Student: The target is a DUF1104 domain-containing protein from an unclassified Helicobacter: MKKYFVCLFLLFATVCVADNWRDLNELHKDLKNVGLDDVQEKAVKKLFKQYHHQLKDWWKANGQTDALIMRFFSQEGFNIEEIKNKLNNIHHKKIKLDLDFLQELHSILNEEQRCKISKEFGEDD

The starting minibinder is: NELREEIREYARDFIRSAAEFFDLNDDDDDGDDDDNAEDVSDIIEILSYQIAYYYGLDDDEREEYKELMKKFLKELGAAKYLEEN

Co-folded model of the target and the binder:
């Protein structure tokens, strides 16, 4: 039941048929199977360690941002512009760390490997 | 009860998958031990936040699942990468 709720919640379709590249469990499994050579494997592991560290920092900062916004919400002086700036900052950081990860992963994989990954995450069937 | 068992199985599957991806149960892995310990800590934190978000867990429950993931890593033979906190 928990896995069905997670799949339904992450995917807006009624049936989960494609992996989500933002789901680390699915991403780790799919990359294990694309046929990395030894050089690629070391590079991908190093990339994931960096990405994991950036994600962990981001989750901490996101929680701090949410707490700060709720503190502003409780105050009589509700500063919307400052809240907007904080939300933009945290979301832009997430976009950047995700795109940097995808760009580096793209550079490590060859065309055939990229196609295999794309099918797992982006195609129905 | 059933929900907790399903969350437990999700955490177990994720930890097993991560351990296989990073070869954390390799007996003669004598390089990168400090990097692997940091990465294990980061993975556990990330997954605990995701589980808490999707299942509506409070901080105490999130910490409970962090300890559970450490237990699963010990069962897989990767205890050398765990920090005691």
């Amino acid at each position: 039941m928990k896995k069905y709720f997670v799949c339904l919640f992450l995917l807006f379709a009624t049936v989960c048929v494609a992996d989500n590249w933002r789901d680390l469990n699915e991403l780790h499994k799919d990359l294990k199977n694309v046929g990395l050579d030894d050089v690629q494997e070391k590079a991908v592991k190093k990339l994931f360690k960096q990405y994991h560290h950036q994600l962990k920092d981001w989750w901490k900062a996101n929680g701090q941002t949410d707490a700060l916004i709720m503190r502003f919400f409780s105050q009589e002086g509700f500063n919307i512009e400052e809240i907007k700036n904080k939300l933009n900052n945290i979301h832009h950081k997430k976009i950047k760390l995700d795109l940097d990860f995808l760009q580096e992963l793209h550079s490590i994989l060859n065309e055939e490997q990229r196609c295999k990954i794309s099918k797992e995450f982006g195609e129905d069937d | 009860n059933e929900l907790r068992e399903e969350i437990r199985e999700y955490a177990r599957d994720f930890i097993r998958s991560a351990a296989e991806f990073f070869d954390l149960n390799d007996d003669d892995d004598d390089g990168d031990d400090d990097d692997n310990a940091e990465d294990v800590s980061d993975i556990i934190e990330i997954l605990s936040y995701q589980i808490a978000y999707y299942y509506g867990l409070d901080d105490d429950e999130r910490e409970e699942y962090k300890e559970l993931m450490k237990k699963f890593l010990k069962e897989l033979g990767a205890a050398k990468y765990l920090e005691e906190n």

Tutor: All the structures and binding outcomes here are computed predictions, and none has been measured.

Student: If the first round made the binder mutation Glu38Gln, would binding suffer?

Tutor: No, predicted binding improves, and this becomes the working design. Both side chains, on helix 2, only graze the target's His53. Removing a charge from this acidic binder may help, but the contacts don't show why.

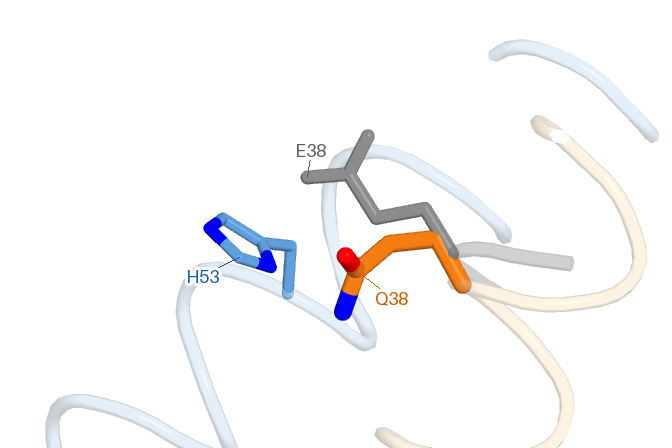
Glu38Gln beside target His53, with the old side chain gray, the new one orange and target residues blue. Throughout, dashed lines are the polar contacts of just the one model drawn; the discussion ignores those that don't recur across predictions.

Student: True or false: Gln50Met strengthens binding.

Tutor: False; predicted binding is far weaker. Gln50, on helix 2, rests against the target's Trp59, while the methionine variant has no reliable pose. The polar amide may matter here, so Gln50 stays.

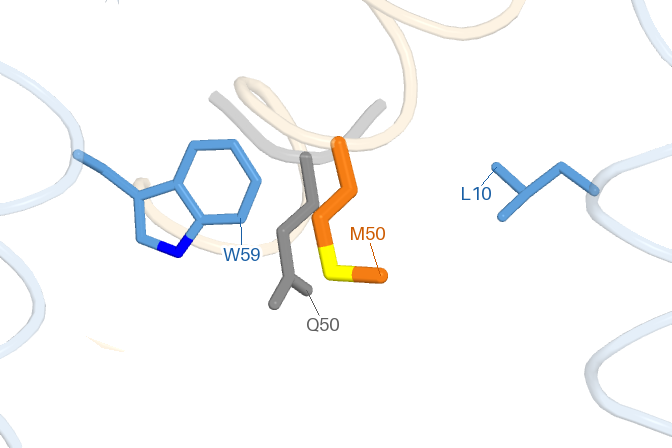
Gln50Met laid onto the earlier pose, with target Leu10 and Trp59.

Student: I'm tempted to drop Glu9Asn with Asp39Leu. Would I miss a better binder?

Tutor: No, drop them; modelled binding declines. Position 9, on helix 1, has no stable contact either way. Leu39, on helix 2, touches the target's Lys49 and His52 but loses aspartate's hydrogen bond to His52. That is a plausible cause, though neither mutation is isolated.

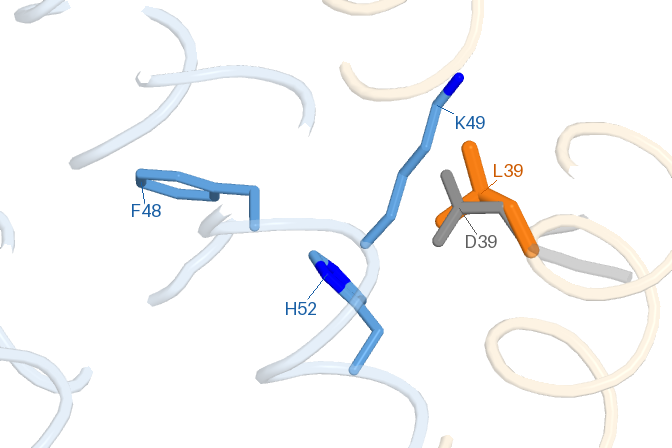
Asp39Leu with target Phe48, Lys49 and His52.

Student: Say whether Ser17Phe with Asp39Glu hurts or helps.

Tutor: The pair hurts predicted binding badly. Glu39 keeps the hydrogen bond to the target's His52. Phe17, on helix 1, lies against target Asn25 and Lys29 but loses serine's hydrogen bond to Asn25, and the binder's Asp13 loses its bonds to both. The ring may crowd this polar patch, though either mutation could be responsible.

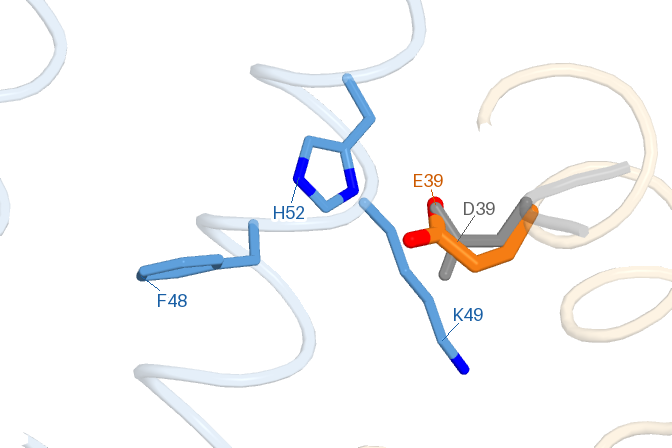
Asp39Glu with target Phe48, Lys49 and His52.

Student: If we made Leu3Gln and Phe14Tyr, would binding suffer?

Tutor: No, it is predicted to hold steady, and the working design stays. On helix 1, position 3 gives up a faint contact with the target's Leu8, while Tyr14 keeps target Asn25 and loses Leu24. Those losses appear tolerable together.

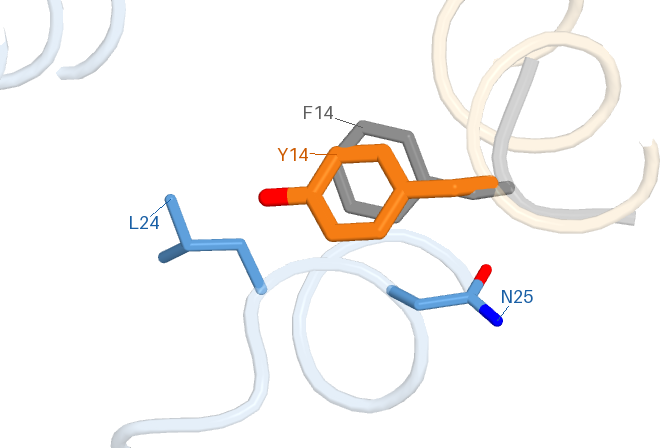
Phe14Tyr with target Leu24 and Asn25.

Student: True or false: Glu6Arg strengthens binding.

Tutor: False; computed binding is essentially unchanged, and Glu6 stays. This helix 1 position holds no steady target contact with either charge.

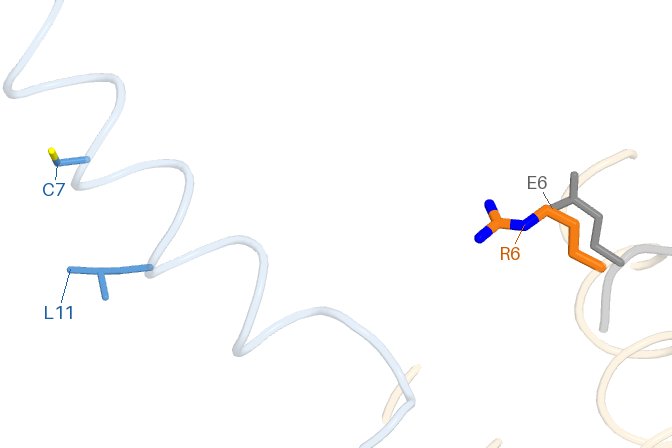
Glu6Arg with target Cys7 and Leu11.

Student: Would skipping Tyr10Ala with Asp35Asn mean missing a better binder?

Tutor: Yes, the pair is predicted to bind better, and both join the working design. Tyr10, on helix 1, only brushed the target's Asp23 and Asn25, and alanine has no steady contact. Asn35, on helix 2, gives up a salt bridge to target Lys49.

The pose shifts: binder Ala18 meets target Trp21, Glu20 meets target Asn25, and Ser17 forms a backbone hydrogen bond with that asparagine. Binder Asp13 loses its bonds, and Phe14 leaves target Leu24. The new seating may explain the gain, but neither mutation can take the credit alone.

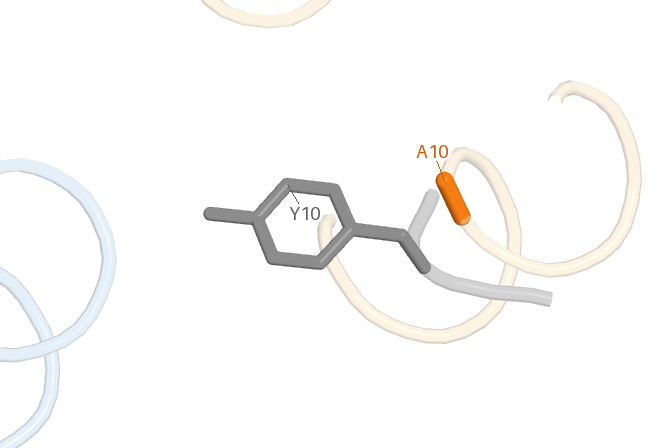
Tyr10Ala, with the old binder laid onto the new pose.

Student: Does Glu45Thr hurt or help?

Tutor: It hurts predicted binding, so Glu45 stays. Threonine, on helix 2, still touches the target's Lys56, but binder Ile46 loses target Trp59, and the new Ala18 and Glu20 contacts disappear. A long acidic side chain may suit the neighboring lysine better.

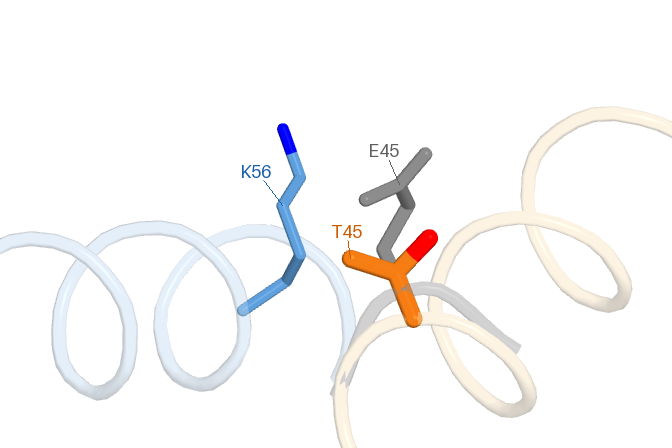
Glu45Thr beside target Lys56.

Student: If Tyr53 became aspartate, would binding suffer?

Tutor: Yes, Tyr53Asp weakens modelled binding. Both residues, on helix 2, touch the target's Trp59, but a small charged group probably covers that ring poorly. The pose also shifts, with binder Ala10 and Phe14 meeting target Trp21 in place of Ala18.

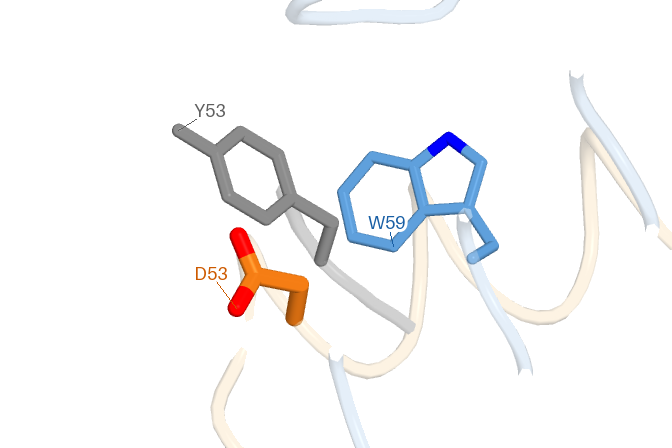
Tyr53Asp near target Trp59, with the old binder laid onto the new pose.

Student: True or false: Glu6Arg strengthens the current working design.

Tutor: False; this time predicted binding gets weaker. Position 6 still has no stable contact, yet the pose shifts, separating binder Glu20 from target Asn25 and Ile46 from target Trp59. A mutation's effect can depend on its background.

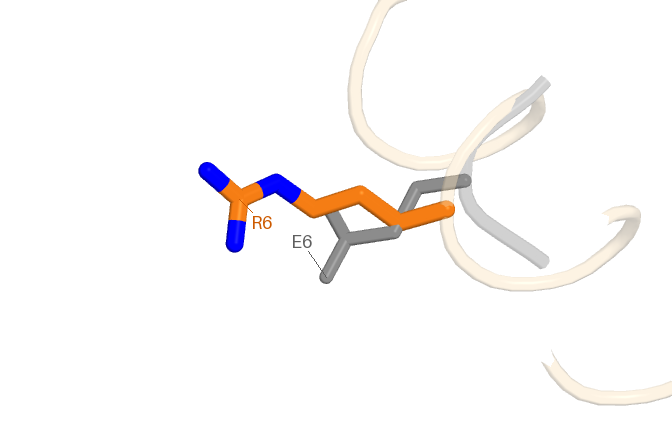
Glu6Arg in the binder.

Student: I'm tempted to leave out Asp30Glu. Would I miss an improvement?

Tutor: No, computed binding falls sharply. Neither version of this loop residue holds on to the target. In the shifted pose, binder Asp23 gains a salt bridge to target Lys32, but Phe21 loses target Trp21 and Leu24. The longer side chain might reshape the loop.

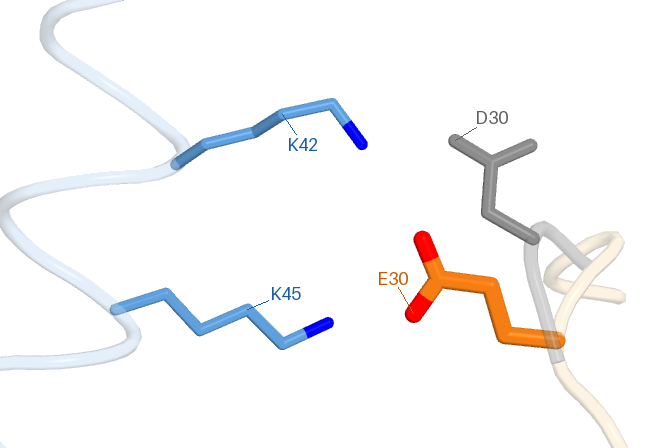
Asp30Glu near target Lys42 and Lys45, with the old binder laid onto the new pose.

Student: Say whether Glu5Gln with Tyr54Arg hurts or helps.

Tutor: Together they hurt predicted binding. Position 5, on helix 1, stays out of contact. Arg54, on helix 2, forms a salt bridge to the target's Asp23 where tyrosine had no steady partner, but the binder adopts a different pose. A new salt bridge doesn't guarantee a better interface.

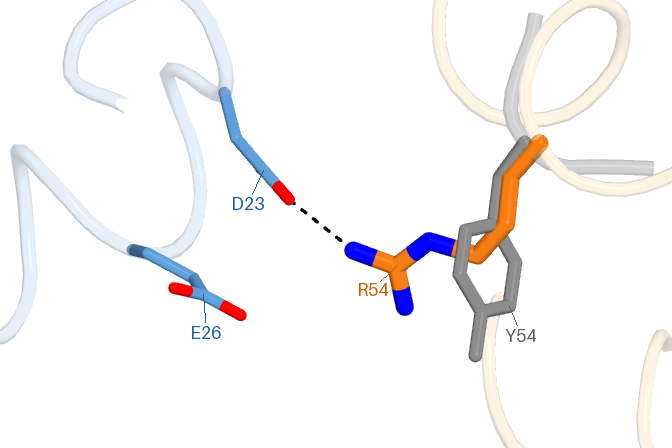
Tyr54Arg near target Asp23 and Glu26, with the old binder laid onto the new pose.

Student: Would binding suffer with Asp42Trp?

Tutor: Yes, severely, in the prediction. Asp42, on helix 2, hydrogen-bonds to the target's His53 and sits against its Lys56. With tryptophan, no dependable pose emerges, perhaps because a bulky ring replaces a compact polar partner.

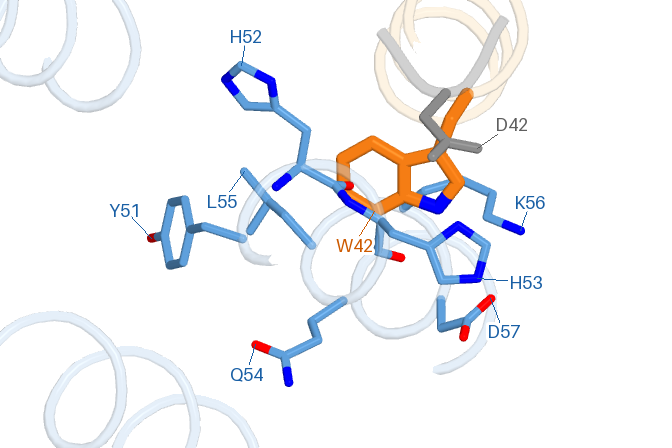
Asp42Trp laid onto the earlier pose, with target residues including His52, His53 and Lys56.

Student: True or false: Phe21Lys strengthens binding.

Tutor: False; modelled binding weakens. Phe21, on helix 1, nestles among the target's Trp21, Leu24, His28, Phe48 and His52. Lysine touches only target Asn25, suggesting that this largely aromatic patch prefers a hydrophobic ring to a charge.

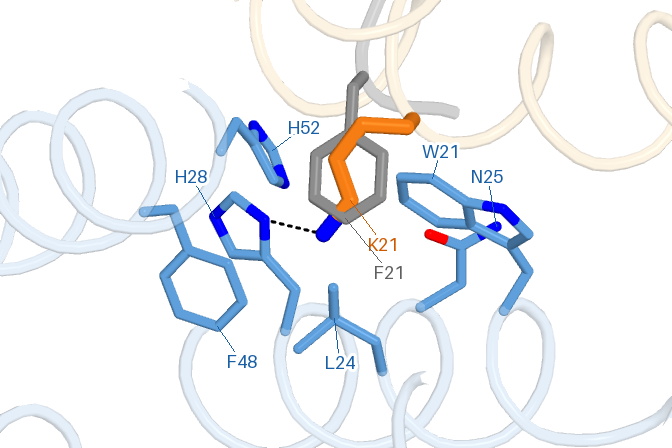
Phe21Lys with target Trp21, Leu24, Asn25, His28, Phe48 and His52.

Student: Would dropping the binder mutation Asn25Ile mean missing a better design?

Tutor: No, it is predicted to bind far worse. The binder's Asn25, on helix 1, just brushes target Lys49. Isoleucine has no steady contact, and the pose is different. So small a lost contact doesn't explain so large a decline.

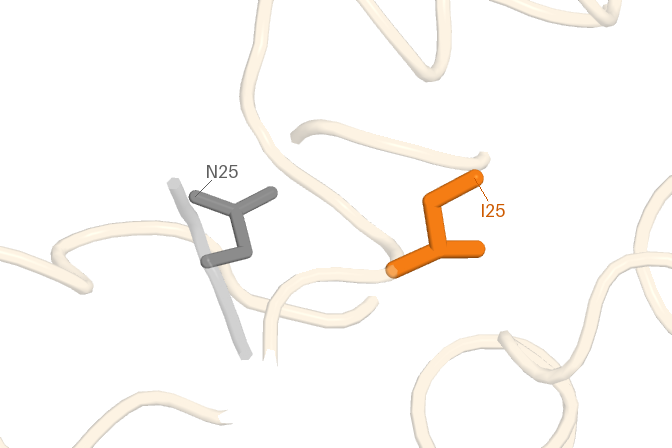
Binder mutation Asn25Ile, with the old binder laid onto the new pose.

Student: Does Asp42Phe hurt or help?

Tutor: It hurts predicted binding greatly, again leaving no trustworthy pose. Both aromatic replacements remove the charge and the group that bonds to target His53 while adding bulk, so we can't separate those causes.

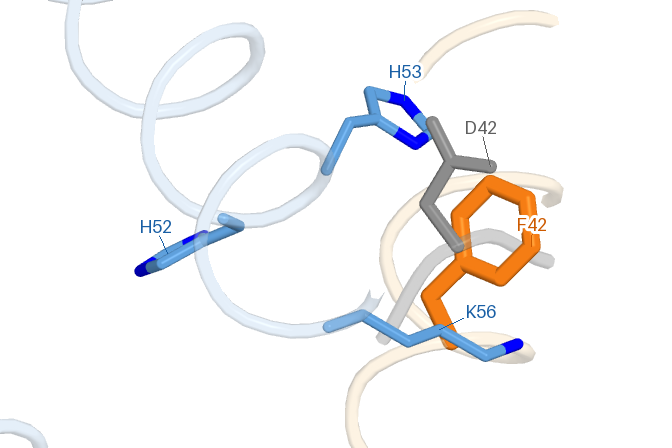
Asp42Phe with target His52, His53 and Lys56.

Student: If we combined Glu6Arg with Ala10Tyr, would binding suffer?

Tutor: Yes, computed binding declines. Arg6 has no stable contact, while the restored Tyr10 hydrogen-bonds to target Asp23. Helix 1 regains its old Asp13 and Phe14 contacts and loses the newer ones at Ser17, Ala18 and Glu20. Glu6Arg alone already hurts this design, so tyrosine's share is unclear.

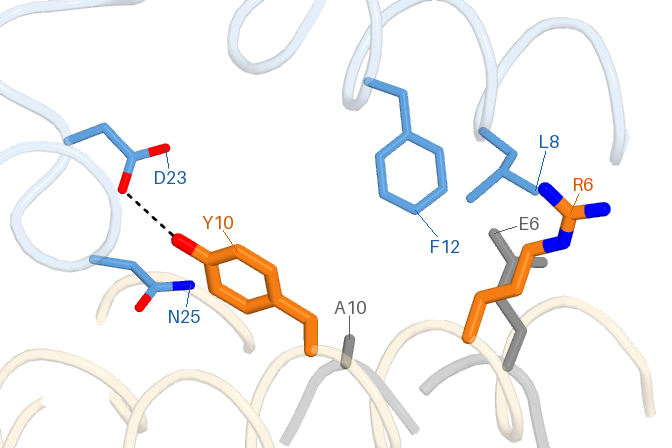
Ala10Tyr and Glu6Arg near target Leu8, Phe12, Asp23 and Asn25, with the old binder laid onto the new pose.

Student: True or false: Glu45Ile strengthens binding.

Tutor: False; predicted binding gets weaker. Isoleucine still touches target Lys56, but the pose shifts, and binder Ser17 and Glu20 lose their contacts with target Asn25. Like threonine, it is uncharged and branches near the backbone, which may suit neither the lysine nor the helix.

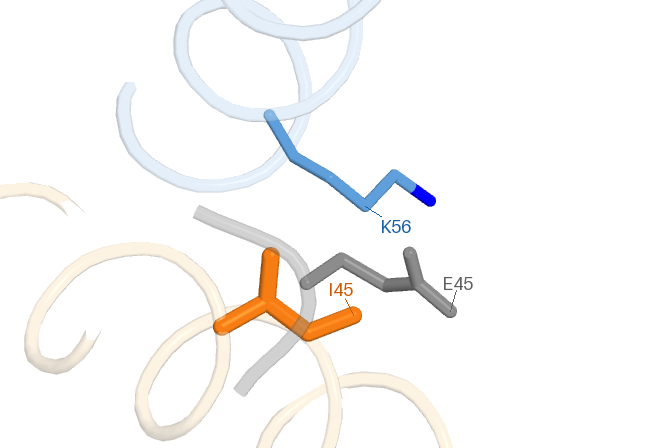
Glu45Ile beside target Lys56.

Student: I'm tempted to drop Phe14Tyr with Ile46Val. Would I miss a better binder?

Tutor: No, modelled binding declines. Tyr14 meets target Asn25, whereas phenylalanine only skimmed target Val17. Val46, on helix 2, keeps the target's His52, Leu55 and Lys56 but loses Trp21 and Trp59, and the pose shifts. Valine may be too short, though this round doesn't isolate it.

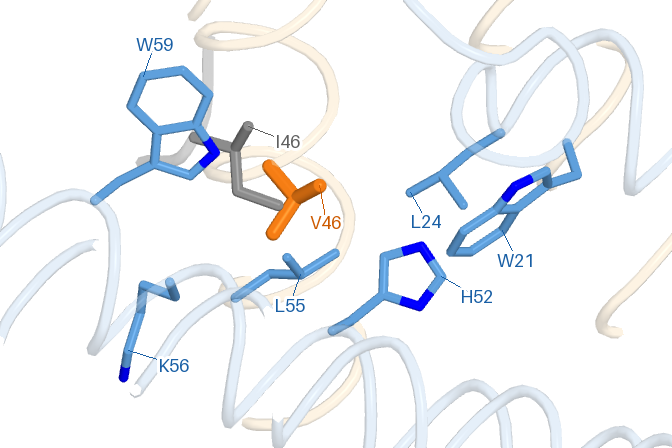
Ile46Val with target Trp21, Leu24, His52, Leu55, Lys56 and Trp59.

Student: Which design comes out best overall?

Tutor: The one carrying Tyr10Ala, Asp35Asn and Glu38Gln, which has a confidently modelled interface and far better predicted binding than the start: NELREEIREAARDFIRSAAEFFDLNDDDDDGDDDNNAQDVSDIIEILSYQIAYYYGLDDDEREEYKELMKKFLKELGAAKYLEEN

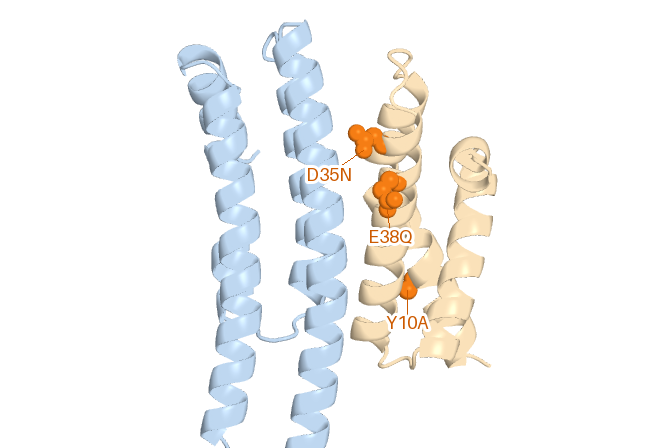
The final complex, with the target pale blue, the binder pale orange and the mutated side chains as orange spheres.

Student: What does this target want from a binder?

Tutor: The predictions favor a hydrophobic center with polar partners alongside. Binder position 21 suits an aromatic ring against the target's Trp21, Leu24 and Phe48. Ile46 spans target Trp21 and Trp59, with Tyr49 and Tyr53 also covering Trp59. Gln50 supplies an amide that hydrogen-bonds to target Trp21 in the final model.

Along the target's basic stretch, they favor binder acids: Asp39 by Lys49 and His52, Asp42 by His53 and Lys56, and Glu45 by Lys56. On helix 1, small Ser17 and Ala18 sit against target Trp21.

They disfavor aromatics at binder position 42, methionine at 50, lysine at 21, aspartate at 53, and threonine or isoleucine at 45. They also favor keeping the binder's Asn25 and Asp30, where mutations are costly despite little direct contact.